Mutating a minibinder against a baseplate protein

A tryptophan near the end of a helix marked this site on the target, a baseplate protein, with a proline and an arginine following in the adjoining loop. Every structure and outcome described here came from computation, and none from experiment.

Target sequence: MAEDHDFLGKGWKYPMTERTKKSEAGGEDSIAQSILIIIGTMKGERVMRPRFGCDIHKIIFELKNKRTYHTAERYVREALEEWEPRIGNIKVKATPDPDQDSRINISIDYTVIDTNTQRNLVYPFYISG

Starting minibinder: NPNMKAFIKVMEEAIKRNMDFEEVKELFEKEGHSDLFYSYETMAKDGISKEKQLEIARKRLAQ

Computed backbone of the complex, before any changes:
């Protein structure tokens, strides 16, 4: 939900049943959110953290070919390795969307280190070229 | 991974000196690693202790 989720009695929560509080399961959701933030942030976009983010935004005007896909894969893997220490064994595969010329589907397989949990996330990336 | 080595170094000092959140932020800035504060901040907001963060980073570096 995009709004404040304190609507459960307005300002107080039920900890044992609350899905709005951080938990071990919520920690994996927090990791997924961090992955999306890292990939979605253009380096230099954050004035106080100019190196933070992902170089994938550099390829927005490139041709859709194997070289471009391998570059996207490398940029995403490198960014996650740099900025999200809670995950390892990161495997990234970029494939063209068969139905949308401007869309590349970036599949990210990763292991949550603390729980040794295998997870997957697909990030849609849009390219002009 | 030079980012993980740098993160580990800062976290070792932060634990040794029992630093709070703002002191850790200042340490990352002082060491020229203000960008890496993102990693500490994100895990701290999830309630992950400094000691646990160091353990995670060491496991990641060993891979």
């Amino acid at each position: 939900m995009a709004e404040d989720h304190d609507f459960l009695g307005k300002g107080w929560k039920y900890p044992m049943t609350e899905r709005t509080k951080k938990s071990e399961a919520g920690g994996e959701d927090s990791i997924a959110q961090s992955i999306l933030i890292i990939i979605g942030t253009m380096k230099g976009e954050r004035v106080m953290r100019p190196r933070f983010g992902c170089d994938i935004h550099k390829i927005i005007f490139e041709l859709k070919n194997k070289r471009t896909y391998h570059t996207a894969e490398r940029y995403v893997r490198e960014a996650l390795e740099e900025w999200e220490p809670r995950i390892g064994n990161i495997k990234v595969k970029a494939t063209p969307d068969p139905d949308q010329d401007s869309r590349i589907n970036i599949s990210i397989d990763y292991t949550v280190i603390d729980t040794n949990t295998q997870r997957n996330l697909v990030y849609p990336f849009y390219i002009s070229g | 991974n030079p980012n993980m080595k740098a993160f580990i170094k800062v976290m070792e000092e932060a634990i040794k000196r029992n630093m709070d959140f703002e002191e850790v932020k200042e340490l990352f800035e002082k060491e020229g690693h203000s960008d890496l504060f993102y990693s500490y901040e994100t895990m701290a907001k999830d309630g992950i202790s400094k000691e646990k963060q160091l353990e995670i980073a060491r496991k990641r570096l060993a891979q």

The binder, 63 residues long, met the target mainly through its helices 3 and 4. Each mutant was built on the best design so far, called the baseline, and its mutations were carried forward only if it ranked higher.

1. D46E and K52F altered two charged binder residues. D46, in helix 3, had hydrogen-bonded to target S30 and paired with R86, while K52, in helix 4, had formed a salt bridge with target D114. As modeled, the pair appeared to impair binding severely. No reliable complex emerged; removing one salt bridge while lengthening a partner in another may have been too disruptive.

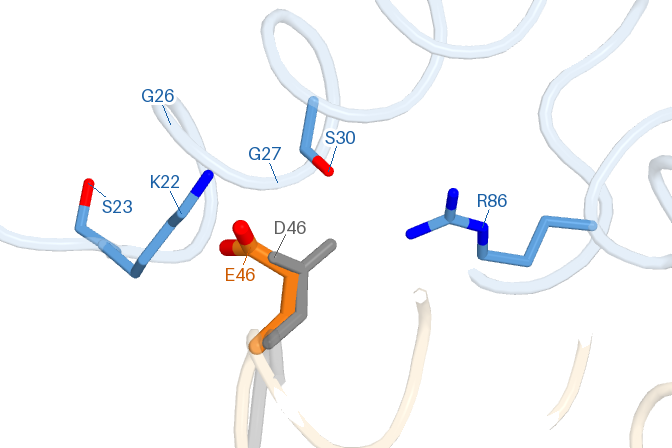
D46E near target S30 and R86, with the old side chain gray, the new one orange and target residues blue. Throughout, dashed lines are the polar contacts of just the one model drawn; the description keeps to bonds found in a majority of the models.

2. D35R and Y38R put arginines into helix 3. D35 had lain against target R49, R51 and W83, pairing with R51; Y38 had hydrogen-bonded to target S34 and rested on I37, I38 and F52. In silico, affinity fell far below the baseline. The binder could not be placed with confidence, plausibly because positive charge suited neither an arginine-rich loop nor a hydrophobic patch.

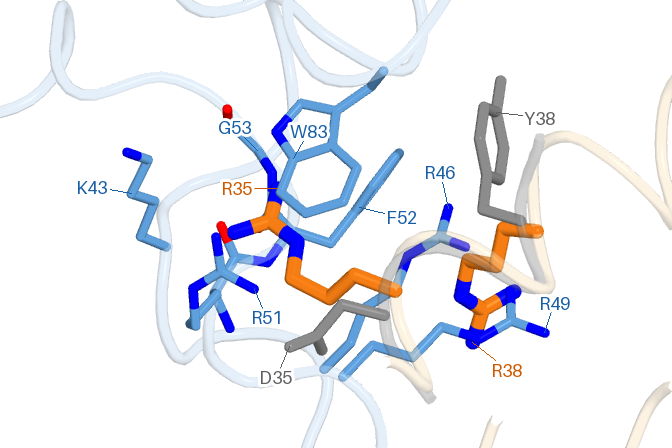
Y38R and D35R among target R46, R49, R51 and F52.

3. N3P replaced a helix 1 asparagine bonded to the backbone of target E82, and Y38D replaced the tyrosine on the hydrophobic patch. Relative to the baseline, this made a much poorer predicted binder. Its position was uncertain, but proline cannot donate a hydrogen bond, and aspartate offers little nonpolar surface.

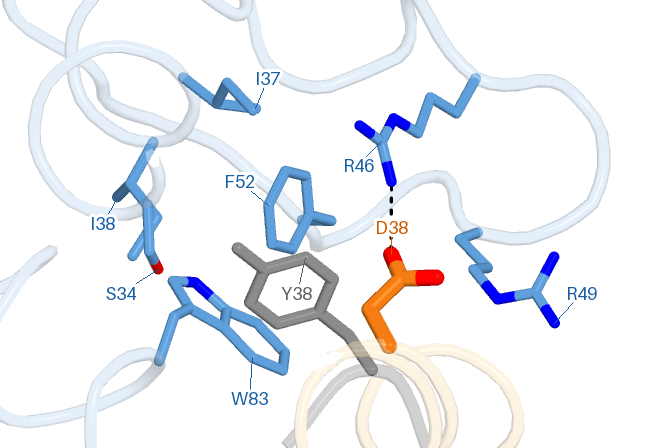
Y38D near target I37, I38 and F52.

4. Y38W and D46W introduced tryptophans where the binder had met target F52 and R86, respectively. Under these mutations, the interface was expected to become much weaker. No dependable pose resulted. Either bulky ring might have crowded the target, so simply keeping position 38 aromatic was no guarantee.

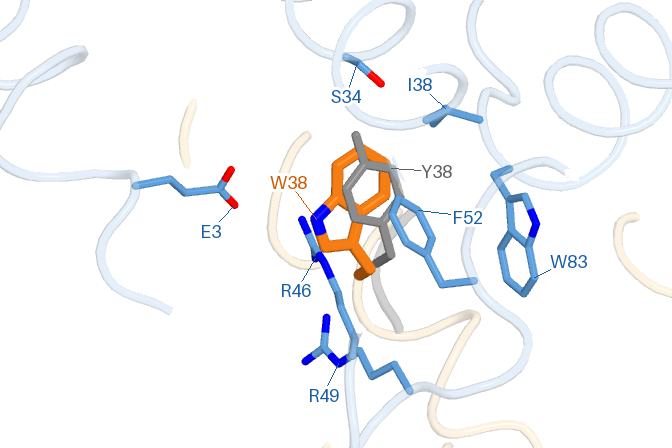
Y38W near target S34, I38 and F52.

5. N1Q, Y38K, E41V and T42E came together. Besides the tyrosine, they replaced N1, which grazed target E81; E41, paired with target R49; and T42, lightly touching target S30, S34 and R86. The computed affinity seemed far lower. The complex was unresolved, with the loss of both an aromatic ring and a salt bridge as possible causes.

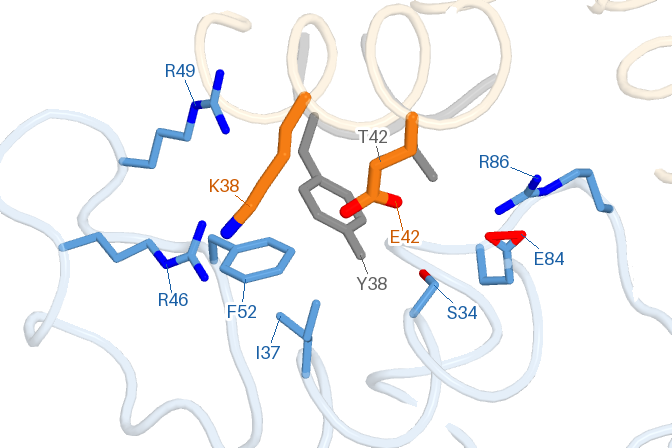
Y38K and T42E near target S34, F52 and R86.

6. S34A, T42S, D46A and R60K were combined. Binder S34 had brushed target M48 and R49, T42 had sat by target S30 and S34, and D46 had paired with R86. R60, in helix 4, had bonded to the target backbone at E81, E84 and I87. In the model, the set appeared to enhance binding, and it became the baseline. A34, S42 and A46 made only light contact, K60 kept the I87 bond and formed a salt bridge with E81, and binder I56 gained contact with target P85. Smaller side chains may have let the helices settle better, though no single mutation could be credited. The salt bridge from position 46 was evidently dispensable in this combination.

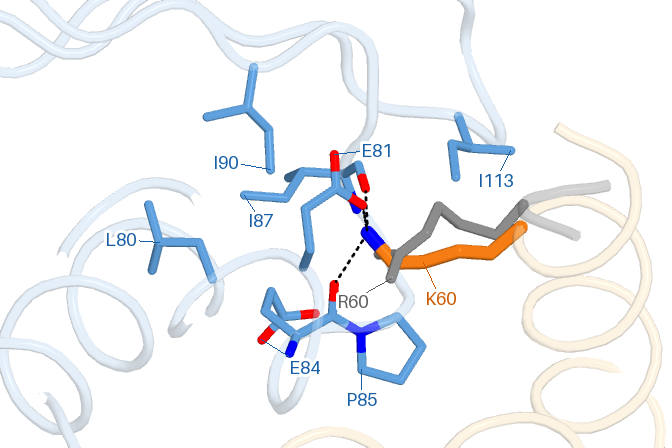
R60K near target E81, P85 and I87.

7. H33I and Q63N changed two binder loop residues, H33 skimming target R51 and Q63 skimming target G88, N89 and I113. In silico, affinity declined relative to the baseline. Neither replacement held a steady contact, and binder I56 lost its contact with P85, suggesting that even peripheral residues helped seat the binder.

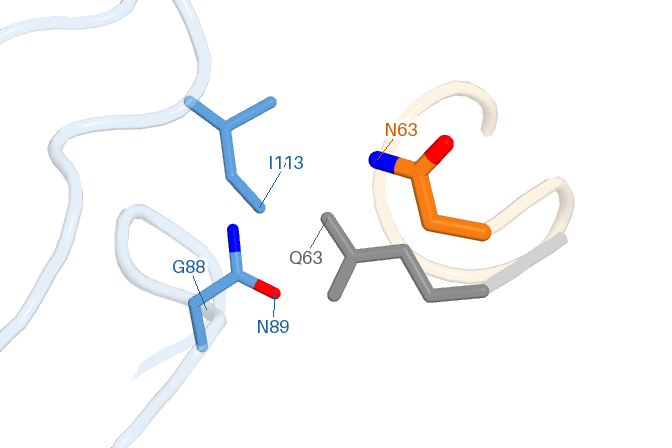
Q63N near target G88, N89 and I113.

8. D35E, F37L, S39R and S42K all fell in helix 3. D35 had paired with target R51, F37 had grazed R49, S39 had bonded to the W83 backbone beside P85, and S42 had lightly met R86. The result was predicted to be a far poorer binder than the baseline. No trustworthy pose was found; long, positive side chains may not have fitted where the serines had been.

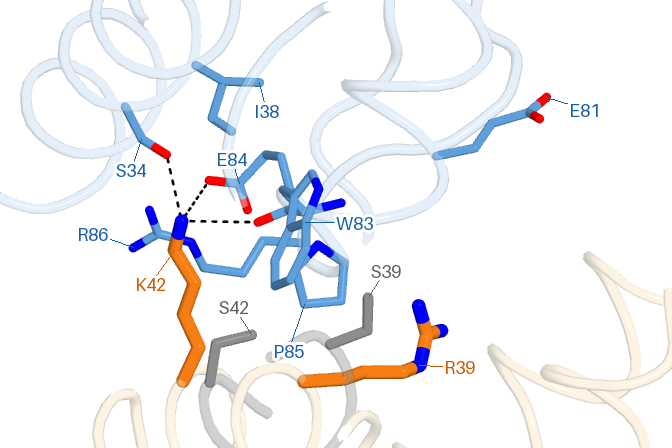
S42K and S39R near target W83, P85 and R86.

9. D35S, S39A, A46E and K60Y changed the binder's partners for target R51, W83, R86 and E81, respectively. The modeled interface became much weaker. The binder's placement was unclear, but the loss of acid at 35, hydroxyl at 39 and positive charge at 60 could together have cost several polar links.

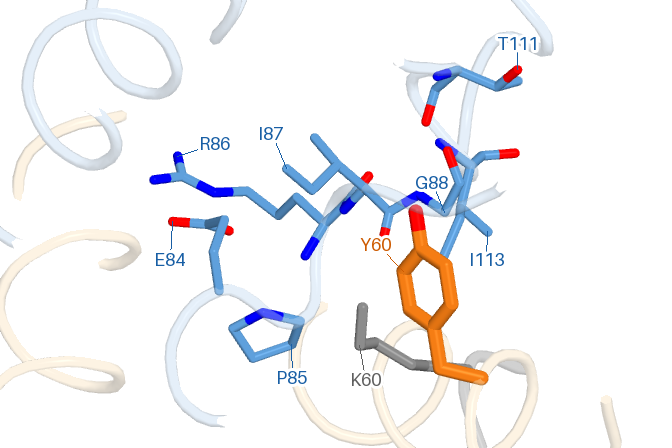
K60Y near target P85, I87 and I113.

10. L36A, K52M, I56K and K60H came next. L36 had leaned on target W83 and I56 on P85 and R86, while the lysines had paired with target D114 and E81. Predicted affinity seemed to be left far lower. There was no credible complex, perhaps because nonpolar contacts and salt bridges were sacrificed together.

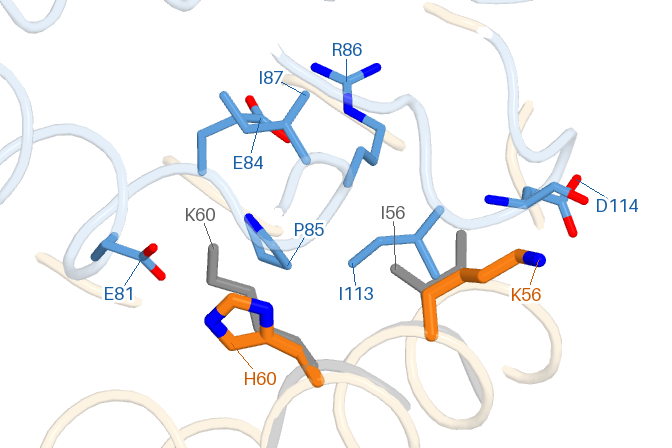
K60H and I56K near target E81, P85 and R86.

11. I56M and Q63N replaced the isoleucine against target P85 and R86 and the terminal glutamine near I113. As modeled, they appeared to impair binding greatly. The pose became uncertain. Since Q63N had been part of a milder decline in mutant 7, suspicion fell on I56M, whose flexible chain may have fitted less well than branched isoleucine.

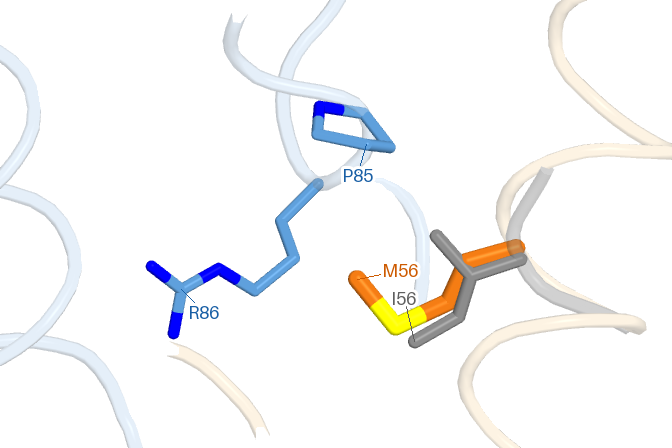
I56M beside target P85 and R86.

12. K25E changed a helix 2 lysine with no steady target contact, and A34P changed an alanine at the start of helix 3 that grazed target M48 and R49. In silico, affinity improved over the baseline, and both mutations were kept. E25 now reached R49 lightly, while P34 retained the alanine's contacts. An acid probably suited this positive loop better, and proline may have steadied the helix's first turn, but the effects were not separated.

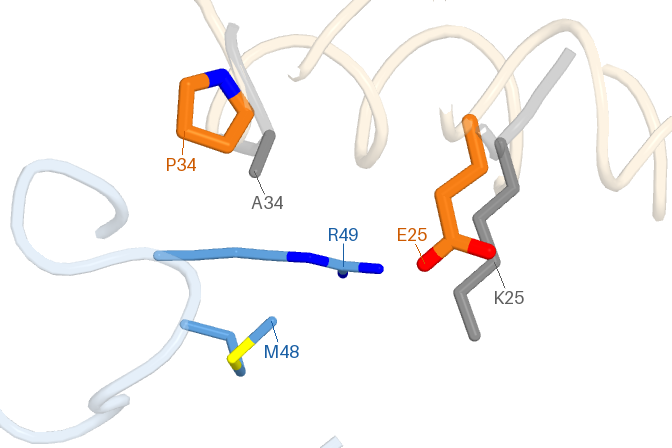
A34P and K25E near target M48 and R49.

13. N3D and D35N swapped amide and acid. N3 had hydrogen-bonded to target E82, and D35 to the backbone of target R51. Relative to the baseline, this made a poorer predicted binder. D3 lost its bonds and put negative charge beside E82, while N35 added a bond to the F52 backbone, and binder K60 lost contact with P85. Repulsion at position 3 or the missing charge at 35 may have outweighed the added bond.

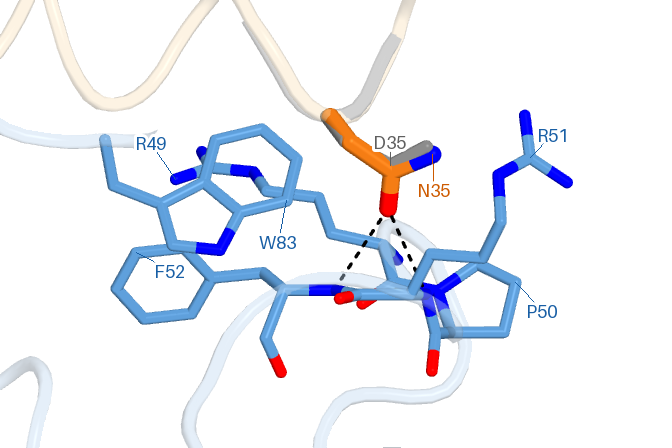
D35N near target R49, R51 and F52.

14. D35E lengthened the acid lying against target R49, R51 and W83, and K60N shortened the lysine that touched target E81, P85, I87 and I113. The interface was predicted to become stronger, and this mutant became the baseline. E35 formed a salt bridge with R51 and reached F52. N60 gave up E81 but bonded to the backbones of P85 and I87. Binder G32 and Y38 also gained bonds, to target R51 and the target S34 backbone. Better reach at both positions may have helped, which suggested that mutant 8 had suffered from its other mutations.

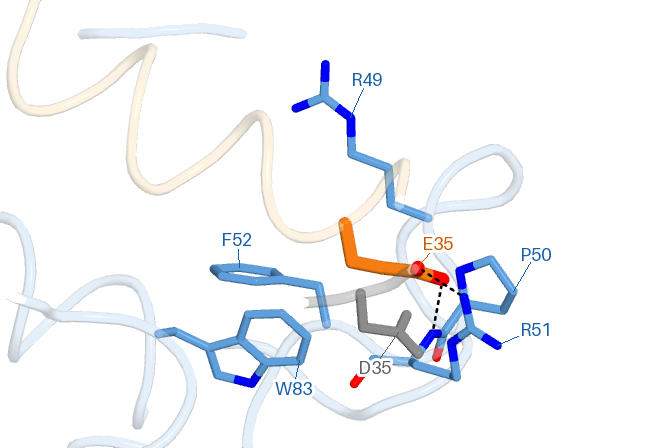
D35E near target R51, F52 and W83.

15. E41Y, K45I, E55R and K59F were made together. E41 and K45 had no steady target contact in this baseline, E55 sat near the like-charged target D114, and K59 paired with D114 while touching I113. Computed affinity seemed much lower. Y41, I45 and R55 made no steady contact, and F59 kept only I113. The lost salt bridge may have mattered, though the contacts did not explain so large a drop.

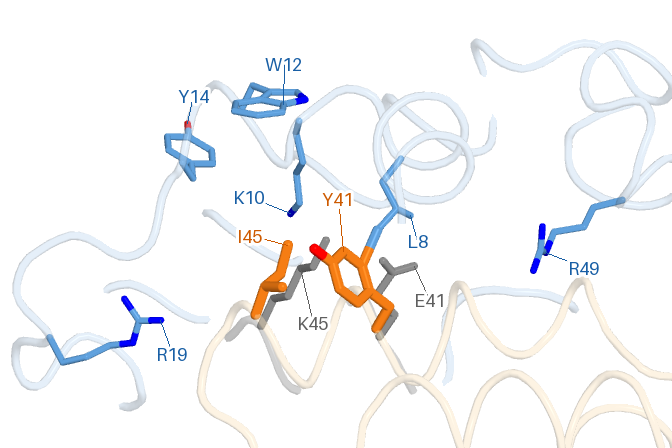
K45I and E41Y near target L8, W12 and R49.

16. F37W, M43E, I56D and Q63S replaced F37, which brushed target R49; M43 and I56, both against target P85 and R86; and Q63, resting on I113. In the model, they appeared to impair binding sharply. No convincing pose remained, probably because acids made poor cover for the proline ring, despite the arginine next door.

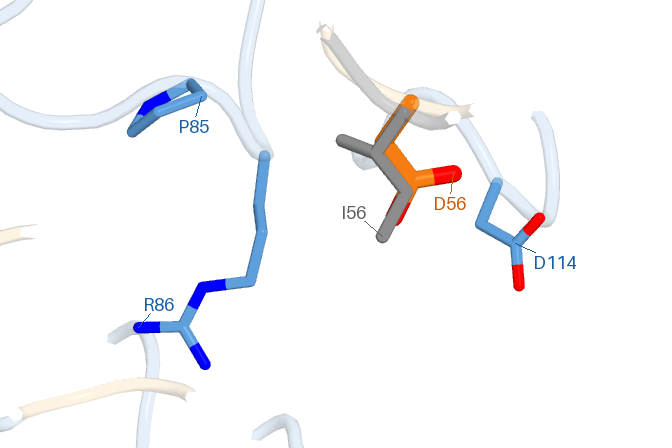
I56D near target P85, R86 and D114.

17. A46D restored the original aspartate where alanine had grazed target S30 and R86, and I56K replaced the isoleucine on P85 and R86. In silico, affinity dropped far below the baseline. The binder had no settled position. Aspartate had been compatible with the starting pose, so lysine beside R86 was the likelier cause.

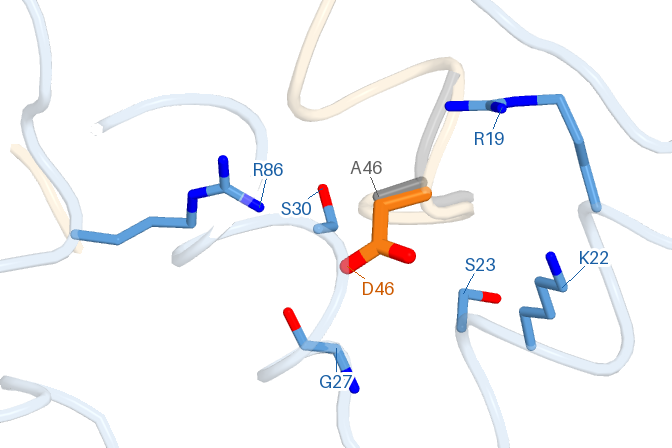
A46D near target S30 and R86.

18. Y38N and Q63T replaced the tyrosine on target S34, I37, I38 and F52 and the glutamine on target I113. This made a much poorer predicted binder than the baseline. The complex could not be modeled reliably; asparagine can hydrogen-bond, but probably could not fill the ring's place.

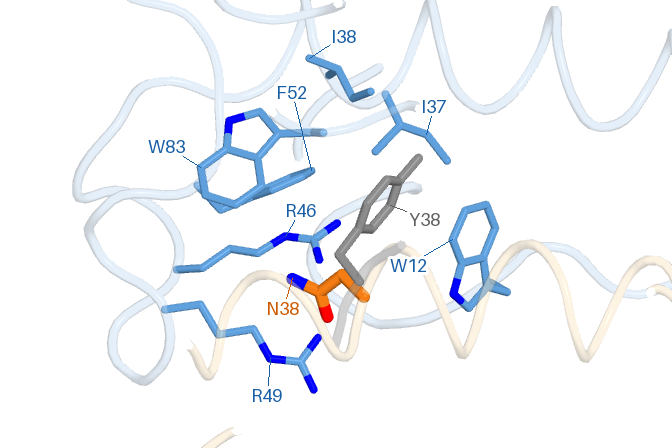
Y38N near target I37, I38 and F52.

19. N3Q, S42F, G47R and I56H altered N3, bonded to target E82; S42, close to target S30, S34 and R86; G47, a loop residue without steady contact; and I56, against target P85. The interface was expected to become far weaker. No firm pose emerged, with crowding at 42 and a poor fit at 56 both plausible.

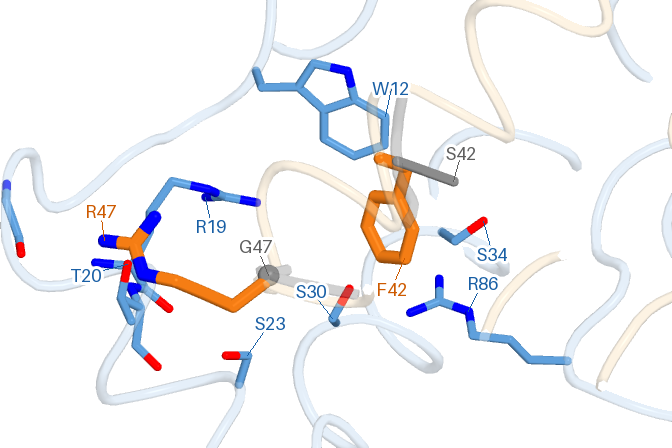
S42F and G47R near target S30, S34 and R86.

Mutant 14 was the best design overall, carrying K25E, S34P, D35E, T42S, D46A and R60N. It was predicted to bind far better than the start, through a confidently modeled interface.

Final minibinder: NPNMKAFIKVMEEAIKRNMDFEEVEELFEKEGHPELFYSYESMAKAGISKEKQLEIARKNLAQ

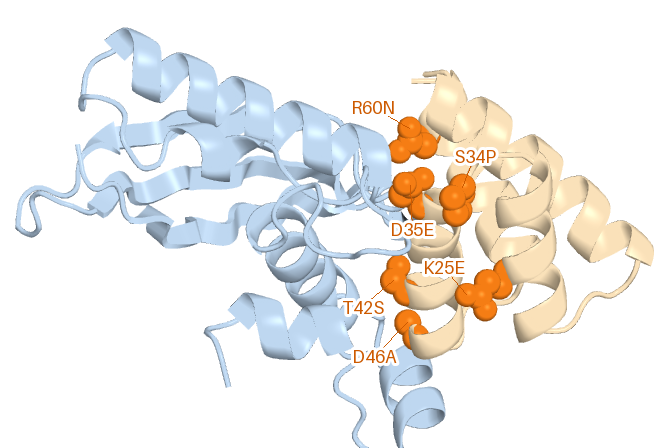
The final complex, with the target pale blue, the binder pale orange and side chains that differ from the start as orange spheres.

The predictions favored a binder that combined a nonpolar center with well-placed polar links. Binder Y38 covered target I37, I38 and F52 while bonding to S34, L36 met target W83, and M4, M43 and I56 gathered around target P85. Every mutant that replaced Y38 or I56 fared far worse, although each carried other mutations too.

Around that center, the models favored acids at binder positions 25 and 35, paired with target R49 and R51, and lysines at 52 and 59, paired with target D114. Compact hydrogen-bonding residues, N3, S39 and N60, suited the exposed target backbone from E82 to I87. The predictions argued against large side chains at 39, 42 and 46, charge on the hydrophobic contacts, and an acid facing target E82.